Designing a nanobody against a Prevotella 4'-phosphopantetheinyl transferase

The target is a 4'-phosphopantetheinyl transferase from Prevotella, or possibly one domain of it. The binder is a nanobody, numbered sequentially along its chain rather than by an antibody scheme.

Target sequence: MGSSISYPAKDLMLGTLDIALGRDAEKQGEKELLRQMLGYDVSITHNEDGKPFIKGYNISVSHTKGIVAILLSKHLQVGIDIEYYSDRIKKIAKRFLRPDEIYNETPDLLTVWCAKEAVYKLYSEQHLTYQEMKVDVINKRLLNLKTNTWIEFTQSIYSDYILVTCWINK

Starting nanobody: DVQLQASGGGSVQAGGSLRLSCVASQNYLGFSMNGWYRQVPGSQRERVALILGKKIYYAGSVEGRFTISRDNAKNSIYLQMNNLKPEDSAVYYCRAESIPDYWGQGTQVTVSS

Backbone model:
């Protein structure tokens, strides 16, 4: 129980921290996890779109029931999303699936949702809509239809969570 | 580095059973094998079974016939395949879906009518 810090690739630091439920616990958890990852306290600020910023790092933050996740890089742009497993994803599937995205099972739907959320954060200035992203679950890649480019993502499955990360140079 | 070794494939008559095994060369905290996939030549790999938390997901074509199980103490996952059909013929791969992503080398299953 507690935290995990790992290095999925060069210039990437991934952290997770178990947290209590509620907004205060989420905010305190973010702060505590960053302190553990960096070894010092750091201030998080947000731009007009709510994107987090810290001095010296590119950052992406995600939280769900009972956990917070942070992806840091000094030079890479990053995106992360973590989702608690729930069949409730089926109830909102029409909101985020494209007509040509034929996925019905909870693990596939969660991957599509997480990938779209992570890539939205990665390309926050593009303001991508769900319909502007097409996910290939098996090959773990997403087509950005605004730019007609593919982005690869990674996925980790542990405990009751699905975690998606993505990154690009610049 | 971690390697996954799948075994237990072979030839069997329709209606028969096979048990696939997959063992990891190492185990460490946080590592977990979580799925079985299969591939017919010319097609993409398809997920057959997945362990996600406390729940197990099966492809509709195998539900009720296949059972995935995991033994963390032995660094192993298994696929019990009952009532096999010719359409189950494929190369079967175990997977640890993590960062990085690990795949077994595959084991052939051939079901004759």
């Amino acid at each position: 129980m507690g935290s995990s810090i790992s290095y999925p690739a060069k210039d990437l630091m991934l952290g997770t921290l178990d947290i209590a439920l509620g907004r205060d616990a989420e905010k305190q958890g973010e702060k505590e996890l960053l302190r553990q990852m960096l070894g010092y306290d750091v201030s998080i600020t947000h731009n007009e779109d709510g994107k987090p910023f810290i001095k010296g790092y590119n950052i992406s933050v995600s939280h769900t029931k009972g956990i917070v996740a942070i992806l840091l890089s000094k030079h890479l742009q990053v995106g992360i999303d973590i989702e608690y497993y729930s069949d409730r994803i089926k109830k909102i599937a029409k909101r985020f699936l494209r007509p040509d995205e034929i996925y019905n099972e909870t693990p596939d739907l969660l991957t599509v949702w997480c990938a779209k959320e992570a890539v939205y954060k990665l390309y926050s200035e593009q303001h991508l809509t769900y319909q502007e992203m097409k996910v290939d679950v098996i090959n773990k890649r997403l087509l950005n239809l605004k730019t007609n480019t593919w982005i690869e993502f990674t996925q980790s499955i542990y405990s009751d969570y699905i975690l998606v990360t993505c990154w690009i140079n610049k | 580095d971690v390697q996954l070794q799948a075994s237990g494939g072979g030839s069997v008559q329709a209606g028969g059973s096979l048990r696939l095994s997959c063992v990891a060369s190492q185990n460490y905290l946080g590592f977990s094998m979580n799925g079985w996939y299969r591939q017919v030549p010319g097609s993409q790999r398809e997920r057959v079974a997945l362990i996600l938390g406390k729940k197990i997901y099966y492809a509709g074509s195998v539900e009720g016939r296949f059972t995935i199980s995991r033994d963390n103490a032995k660094n192993s996952i298994y696929l019990q395949m009952n009532n096999l059909k010719p359409e189950d013929s494929a190369v079967y791969y175990c997977r640890a879906e993590s960062i990085p992503d690990y795949w077994g080398q595959g084991t052939q299953v051939t079901v004759s009518s």

The site on the target takes in a strand and loop from Q155 to I162, together with Y84, Y85, E105, P107, D108, I138, K140, P8 and L14. Every structure and binding effect here comes from computation, not experiment. Each variant is built on the incumbent, the best design so far, and compared with it. The first incumbent is the starting nanobody, which has no reliable modelled position on the target.

1. What happens with G53Y in the binder's CDR2 and D101E in its CDR3? Predicted affinity falls. One swap adds a ring and the other lengthens an acid, but neither design docks convincingly, so no contact explains the drop.

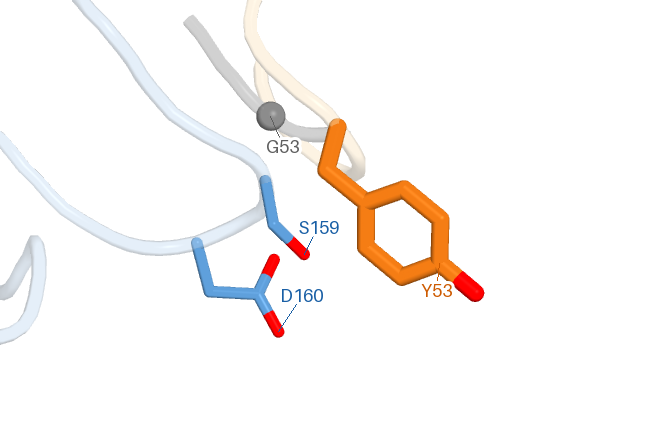
G53Y near target S159 and D160, with the old side chain in gray, the new one in orange and target residues in blue. These views use one predicted model apiece and draw its polar contacts as dashes; the text goes by what most predictions agree on, which may be fewer bonds.

2. How about I51L and Y57I, both in CDR2? The variant is a poorer predicted binder. It reshapes one greasy side chain and gives up an aromatic ring, but its placement remains too uncertain to show why it loses.

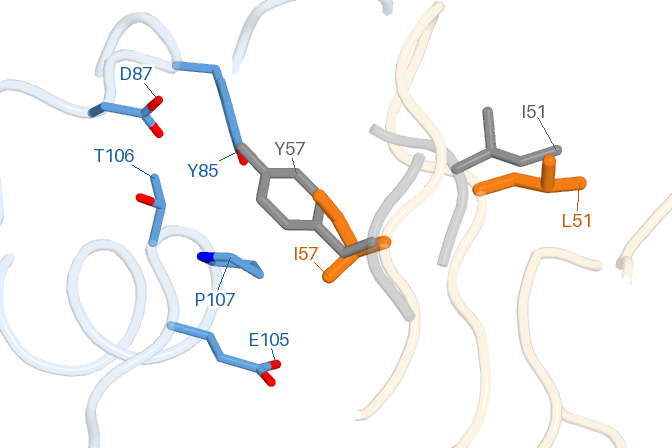
I51L and Y57I, with target Y85, E105 and P107.

3. What do R95K and S98P do in CDR3? Computed binding goes down. Lysine keeps the charge and proline restricts the backbone, but there is still no dependable interface to interpret.

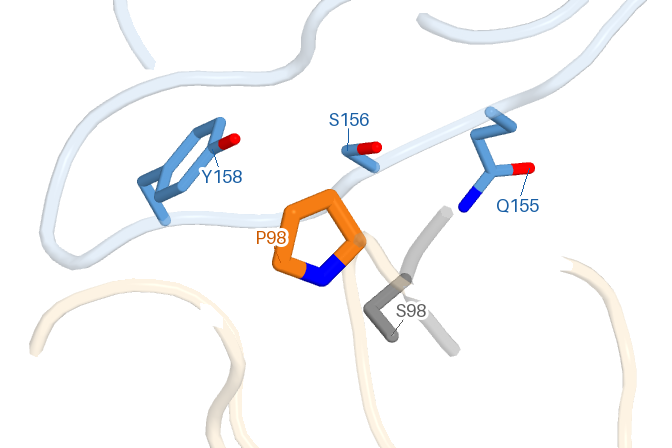
S98P, with target Q155, S156 and Y158.

4. And D101W alone, in the same loop? It ranks lower. Trading an acid for a large ring leaves the docking unresolved, and the starting nanobody remains the incumbent.

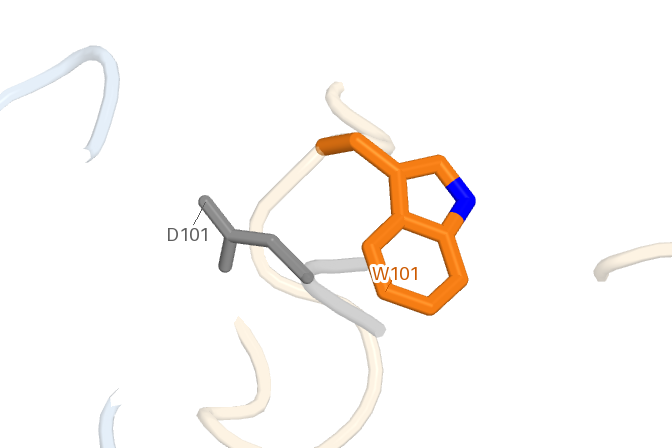
D101W, with no target residue near enough to draw.

5. What comes of L52F in CDR2? Predicted affinity rises, and a credible complex appears. Where leucine gave no settled placement, phenylalanine nestles against target Y85, I157, D160, Y161 and I162. Its broad, nonpolar ring probably anchors the nanobody on this largely hydrophobic patch. L52F is carried forward.

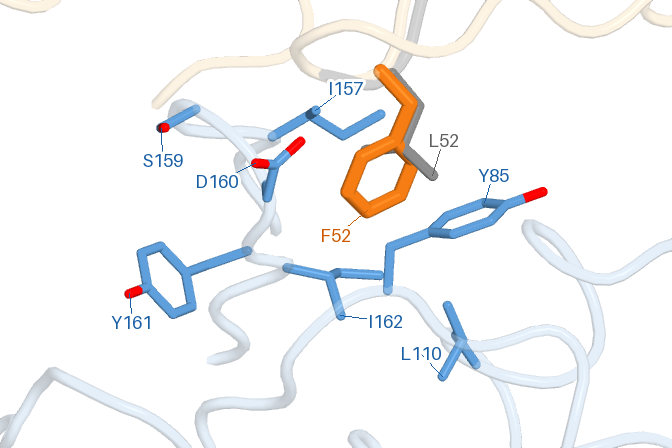
L52F, with target Y85, I157, D160, Y161 and I162.

6. What if that position takes an acid, F52E? The swap is predicted to weaken binding greatly. The ring's packing is gone, and the docking becomes uncertain again. A carboxylate is likely costly to bury beside the target's isoleucines, especially with target D160 nearby.

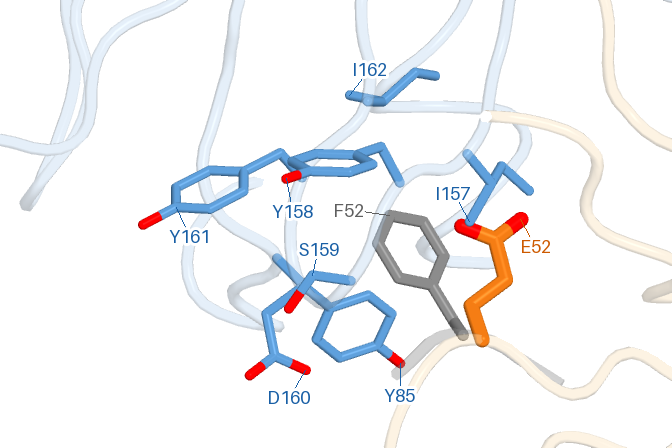
F52E, with target Y85, I157, D160 and I162.

7. How does F52Y fare? Computed binding goes down steeply, and the model no longer places the nanobody reliably. Tyrosine adds only a hydroxyl, so the likely trouble is a polar tip pushed into the nonpolar patch that held phenylalanine.

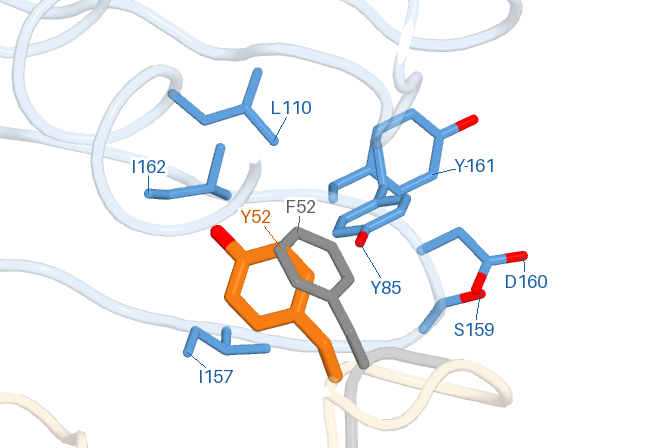
F52Y, with target Y85, I157 and I162.

8. What about F52W together with N34L in CDR1? Predicted affinity is about unchanged. Tryptophan keeps target Y85, I157 and I162, exchanging D160 and Y161 for P107 and L110. Leucine loses the asparagine's faint touch on target I157.

   Elsewhere, binder M33 settles on target Q155 and I157, and binder R95 hydrogen-bonds to the backbone of target I138. In return, binder R47 leaves target P107, binder L50 leaves target I157, and binder G53 loses its backbone bond to target S159. The patch seems to accept a larger ring, at least in this pairing, but the incumbent stays.

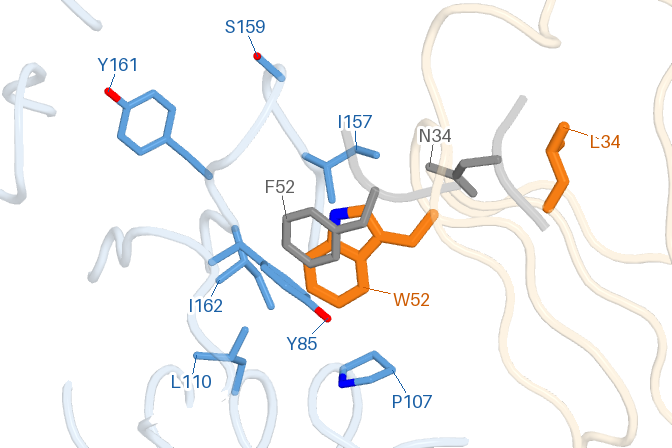
F52W and N34L, with target Y85, P107, L110, I157 and I162.

9. Where do N34D and D101E lead? The variant ranks far lower and has no trustworthy docking. In the incumbent, binder N34 only grazes target I157, and binder D101 only grazes target K140. A new charge beside an isoleucine could be costly, but D101E was also in an earlier losing pair, so the blame cannot be assigned.

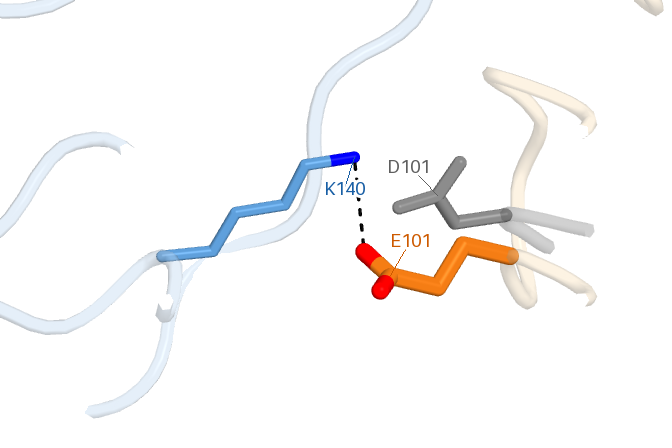
D101E, with target K140.

10. What follows from L50M and Y57M in CDR2? Predicted affinity falls, and the placement becomes doubtful. Binder L50 had rested on target P107 and I157, and binder Y57 on target E105 and P107. Flexible methionines may cradle that proline less well than a branched chain and a flat ring, though neither swap is tested alone.

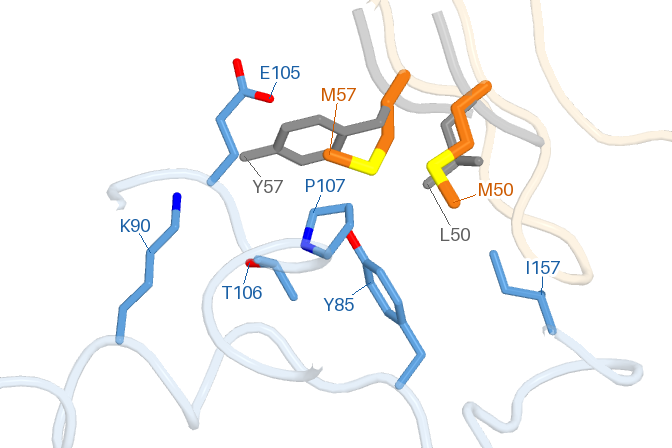
L50M and Y57M, with target E105, P107 and I157.

11. And N34V with Y57F? Computed binding holds roughly level, so the incumbent stays. Phenylalanine lies on target E105 and P107 as tyrosine did, suggesting that the ring matters more than its hydroxyl here. Valine makes no lasting contact where asparagine brushed target I157. The surrounding contacts rearrange as in variant 8, which also replaced binder N34.

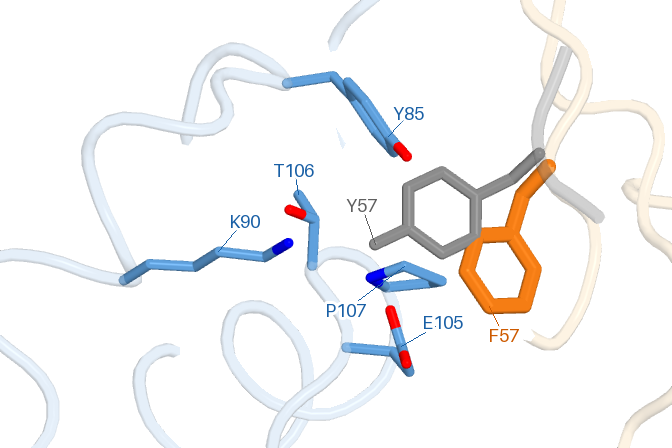
Y57F, with target E105, T106 and P107.

12. What does E97P do in CDR3? It makes a much poorer predicted binder, with no settled position. The glutamate had formed a salt bridge with target K140, hydrogen-bonded to Q155, packed on Q155 and I157, and paired backbone to backbone with I157. Proline lacks both the acid and a backbone NH, so it plausibly disrupts both kinds of bonding.

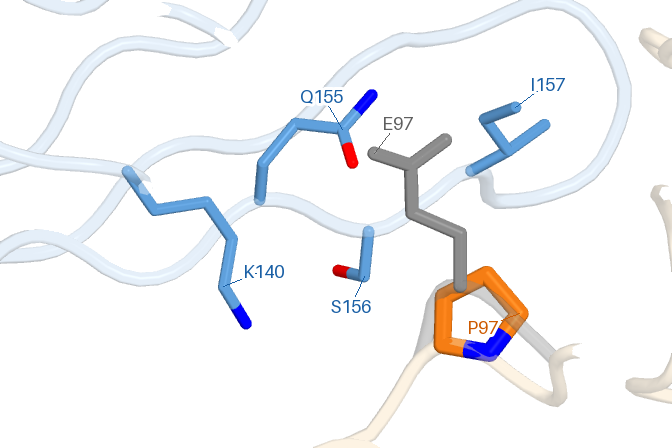
E97P, with target K140, Q155, S156 and I157.

13. What of E97R instead? Predicted affinity falls sharply, and again no reliable complex forms. Arginine keeps the backbone NH but brings a positive charge toward target K140. Taken with the proline result, this suggests that the glutamate side chain itself matters.

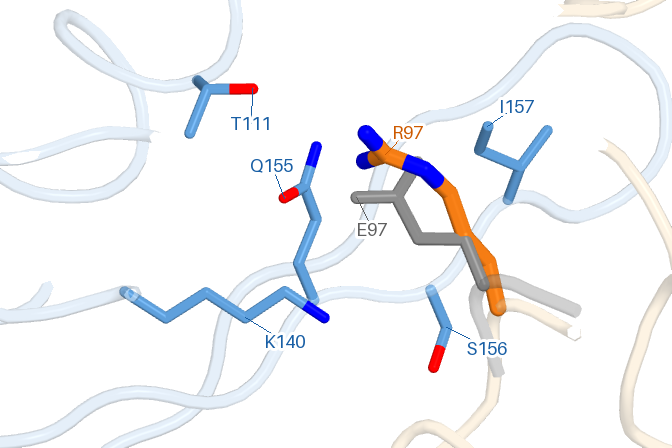
E97R, with target K140, Q155 and I157.

14. How do S32N in CDR1 and G53D in CDR2 work out? Together they are predicted to strengthen binding greatly, and both are carried forward. Glycine offered only a backbone bond to target S159. Aspartate hydrogen-bonds to and packs against S159, and makes a backbone hydrogen bond to target D160, despite their like charges.

    Binder N34 now packs on target I157, binder K55 reaches target Y84, and binder F52 trades target Y161 for S159. Position 32 makes no lasting contact before or after, so aspartate is the likelier cause, but no variant separates the two swaps.

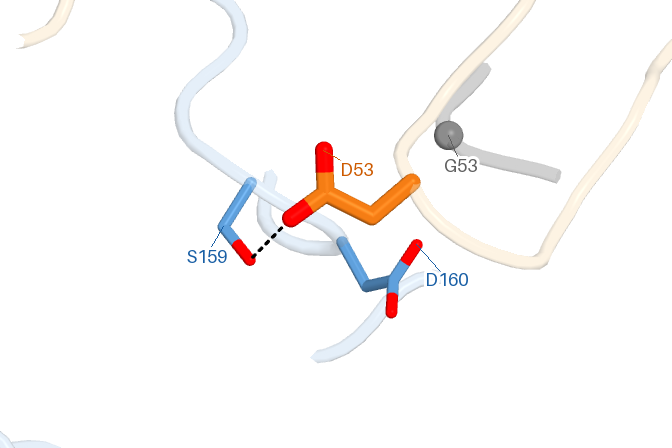
G53D, with target S159 and D160.

15. What happens with M33S in CDR1 and D53V in CDR2? Computed binding goes down a long way. Valine rests on target Y85, giving up the aspartate's bonds to S159 and D160. Serine just reaches target I157, where methionine had no stable contact.

    Binder N34, Q44 and R47 lose their packing on target I157, I138 and P107, respectively. Among the gains, binder Y37 meets target I138 and binder K55 forms a salt bridge with target D87, but these do not compensate. The lost polar bonds at 53 are a plausible cause, though M33S may contribute.

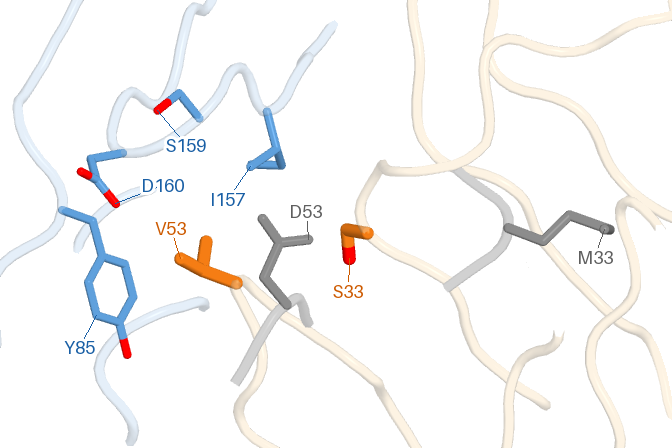
D53V and M33S, with target Y85, I157, S159 and D160.

16. What is the effect of S98G in CDR3? The variant ranks far lower. Serine barely reached target S156 and glycine barely reaches Q155, so direct contacts explain little. The whole nanobody shifts, however. Binder N34, Q44 and R47 lose the same packing as in variant 15, while binder M33 meets target I157 and binder Y37 and R95 meet target I138. Glycine may loosen the loop that presents binder E97.

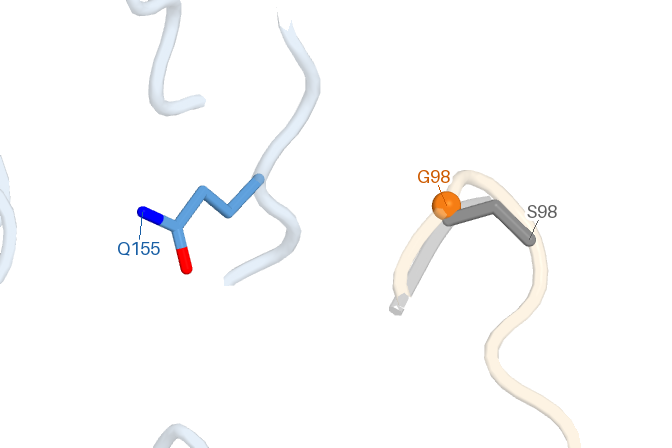
S98G, with target Q155.

17. And S98G combined with its neighbor I99V? Predicted affinity again falls far below the incumbent's, with the same kind of shift. Glycine skims target Q155 in place of S156. Isoleucine had packed on target P8 and S156, whereas the shorter valine only brushes P8, T154 and Q155. Since S98G alone causes a large drop, valine's own effect is unclear, but it brings no rescue.

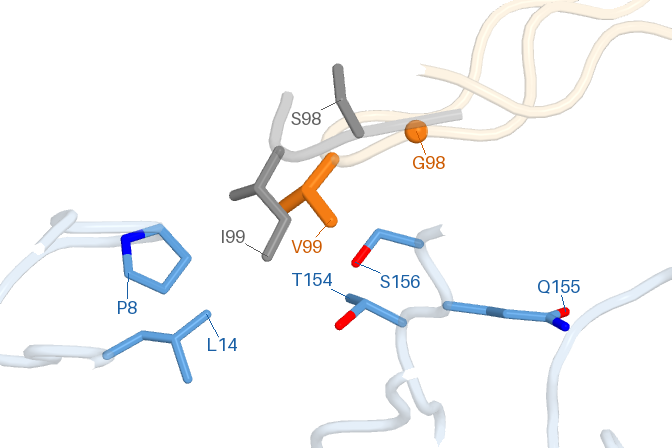
S98G and I99V, with target P8, T154, Q155 and S156.

The best design is variant 14, carrying S32N, L52F and G53D. It is a far better predicted binder than the start, and its modelled interface is moderately confident.

Final nanobody: DVQLQASGGGSVQAGGSLRLSCVASQNYLGFNMNGWYRQVPGSQRERVALIFDKKIYYAGSVEGRFTISRDNAKNSIYLQMNNLKPEDSAVYYCRAESIPDYWGQGTQVTVSS

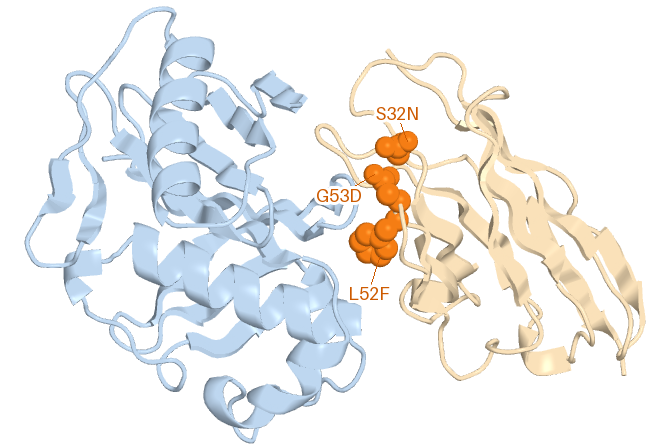
The final complex, with the target in pale blue, the binder in pale orange and the changed side chains as orange spheres.

What does this target want from a binder? The predictions favor a nonpolar aromatic ring at binder position 52, set against target Y85, I157 and I162. Phenylalanine serves, and tryptophan appears tolerated. Next door they favor aspartate at 53, seen only alongside N32, to hydrogen-bond with the target's S159–D160 loop. They also favor glutamate at 97, bonding to target Q155 and pairing its backbone with I157, with serine kept at 98.

Around this core, the favored design covers target P107 with binder L50 and a ring at 57, and rests binder I99 on target P8 and S156. Binder R47 and D101 form salt bridges with target D108 and K140, although their individual worth in this complex is untested.

The predictions argue against an acid or hydroxyl at 52, proline or arginine at 97, and glycine at 98. Less certainly, because these swaps came in pairs, they disfavor valine at 53, aspartate at 34 and methionines at 50 and 57.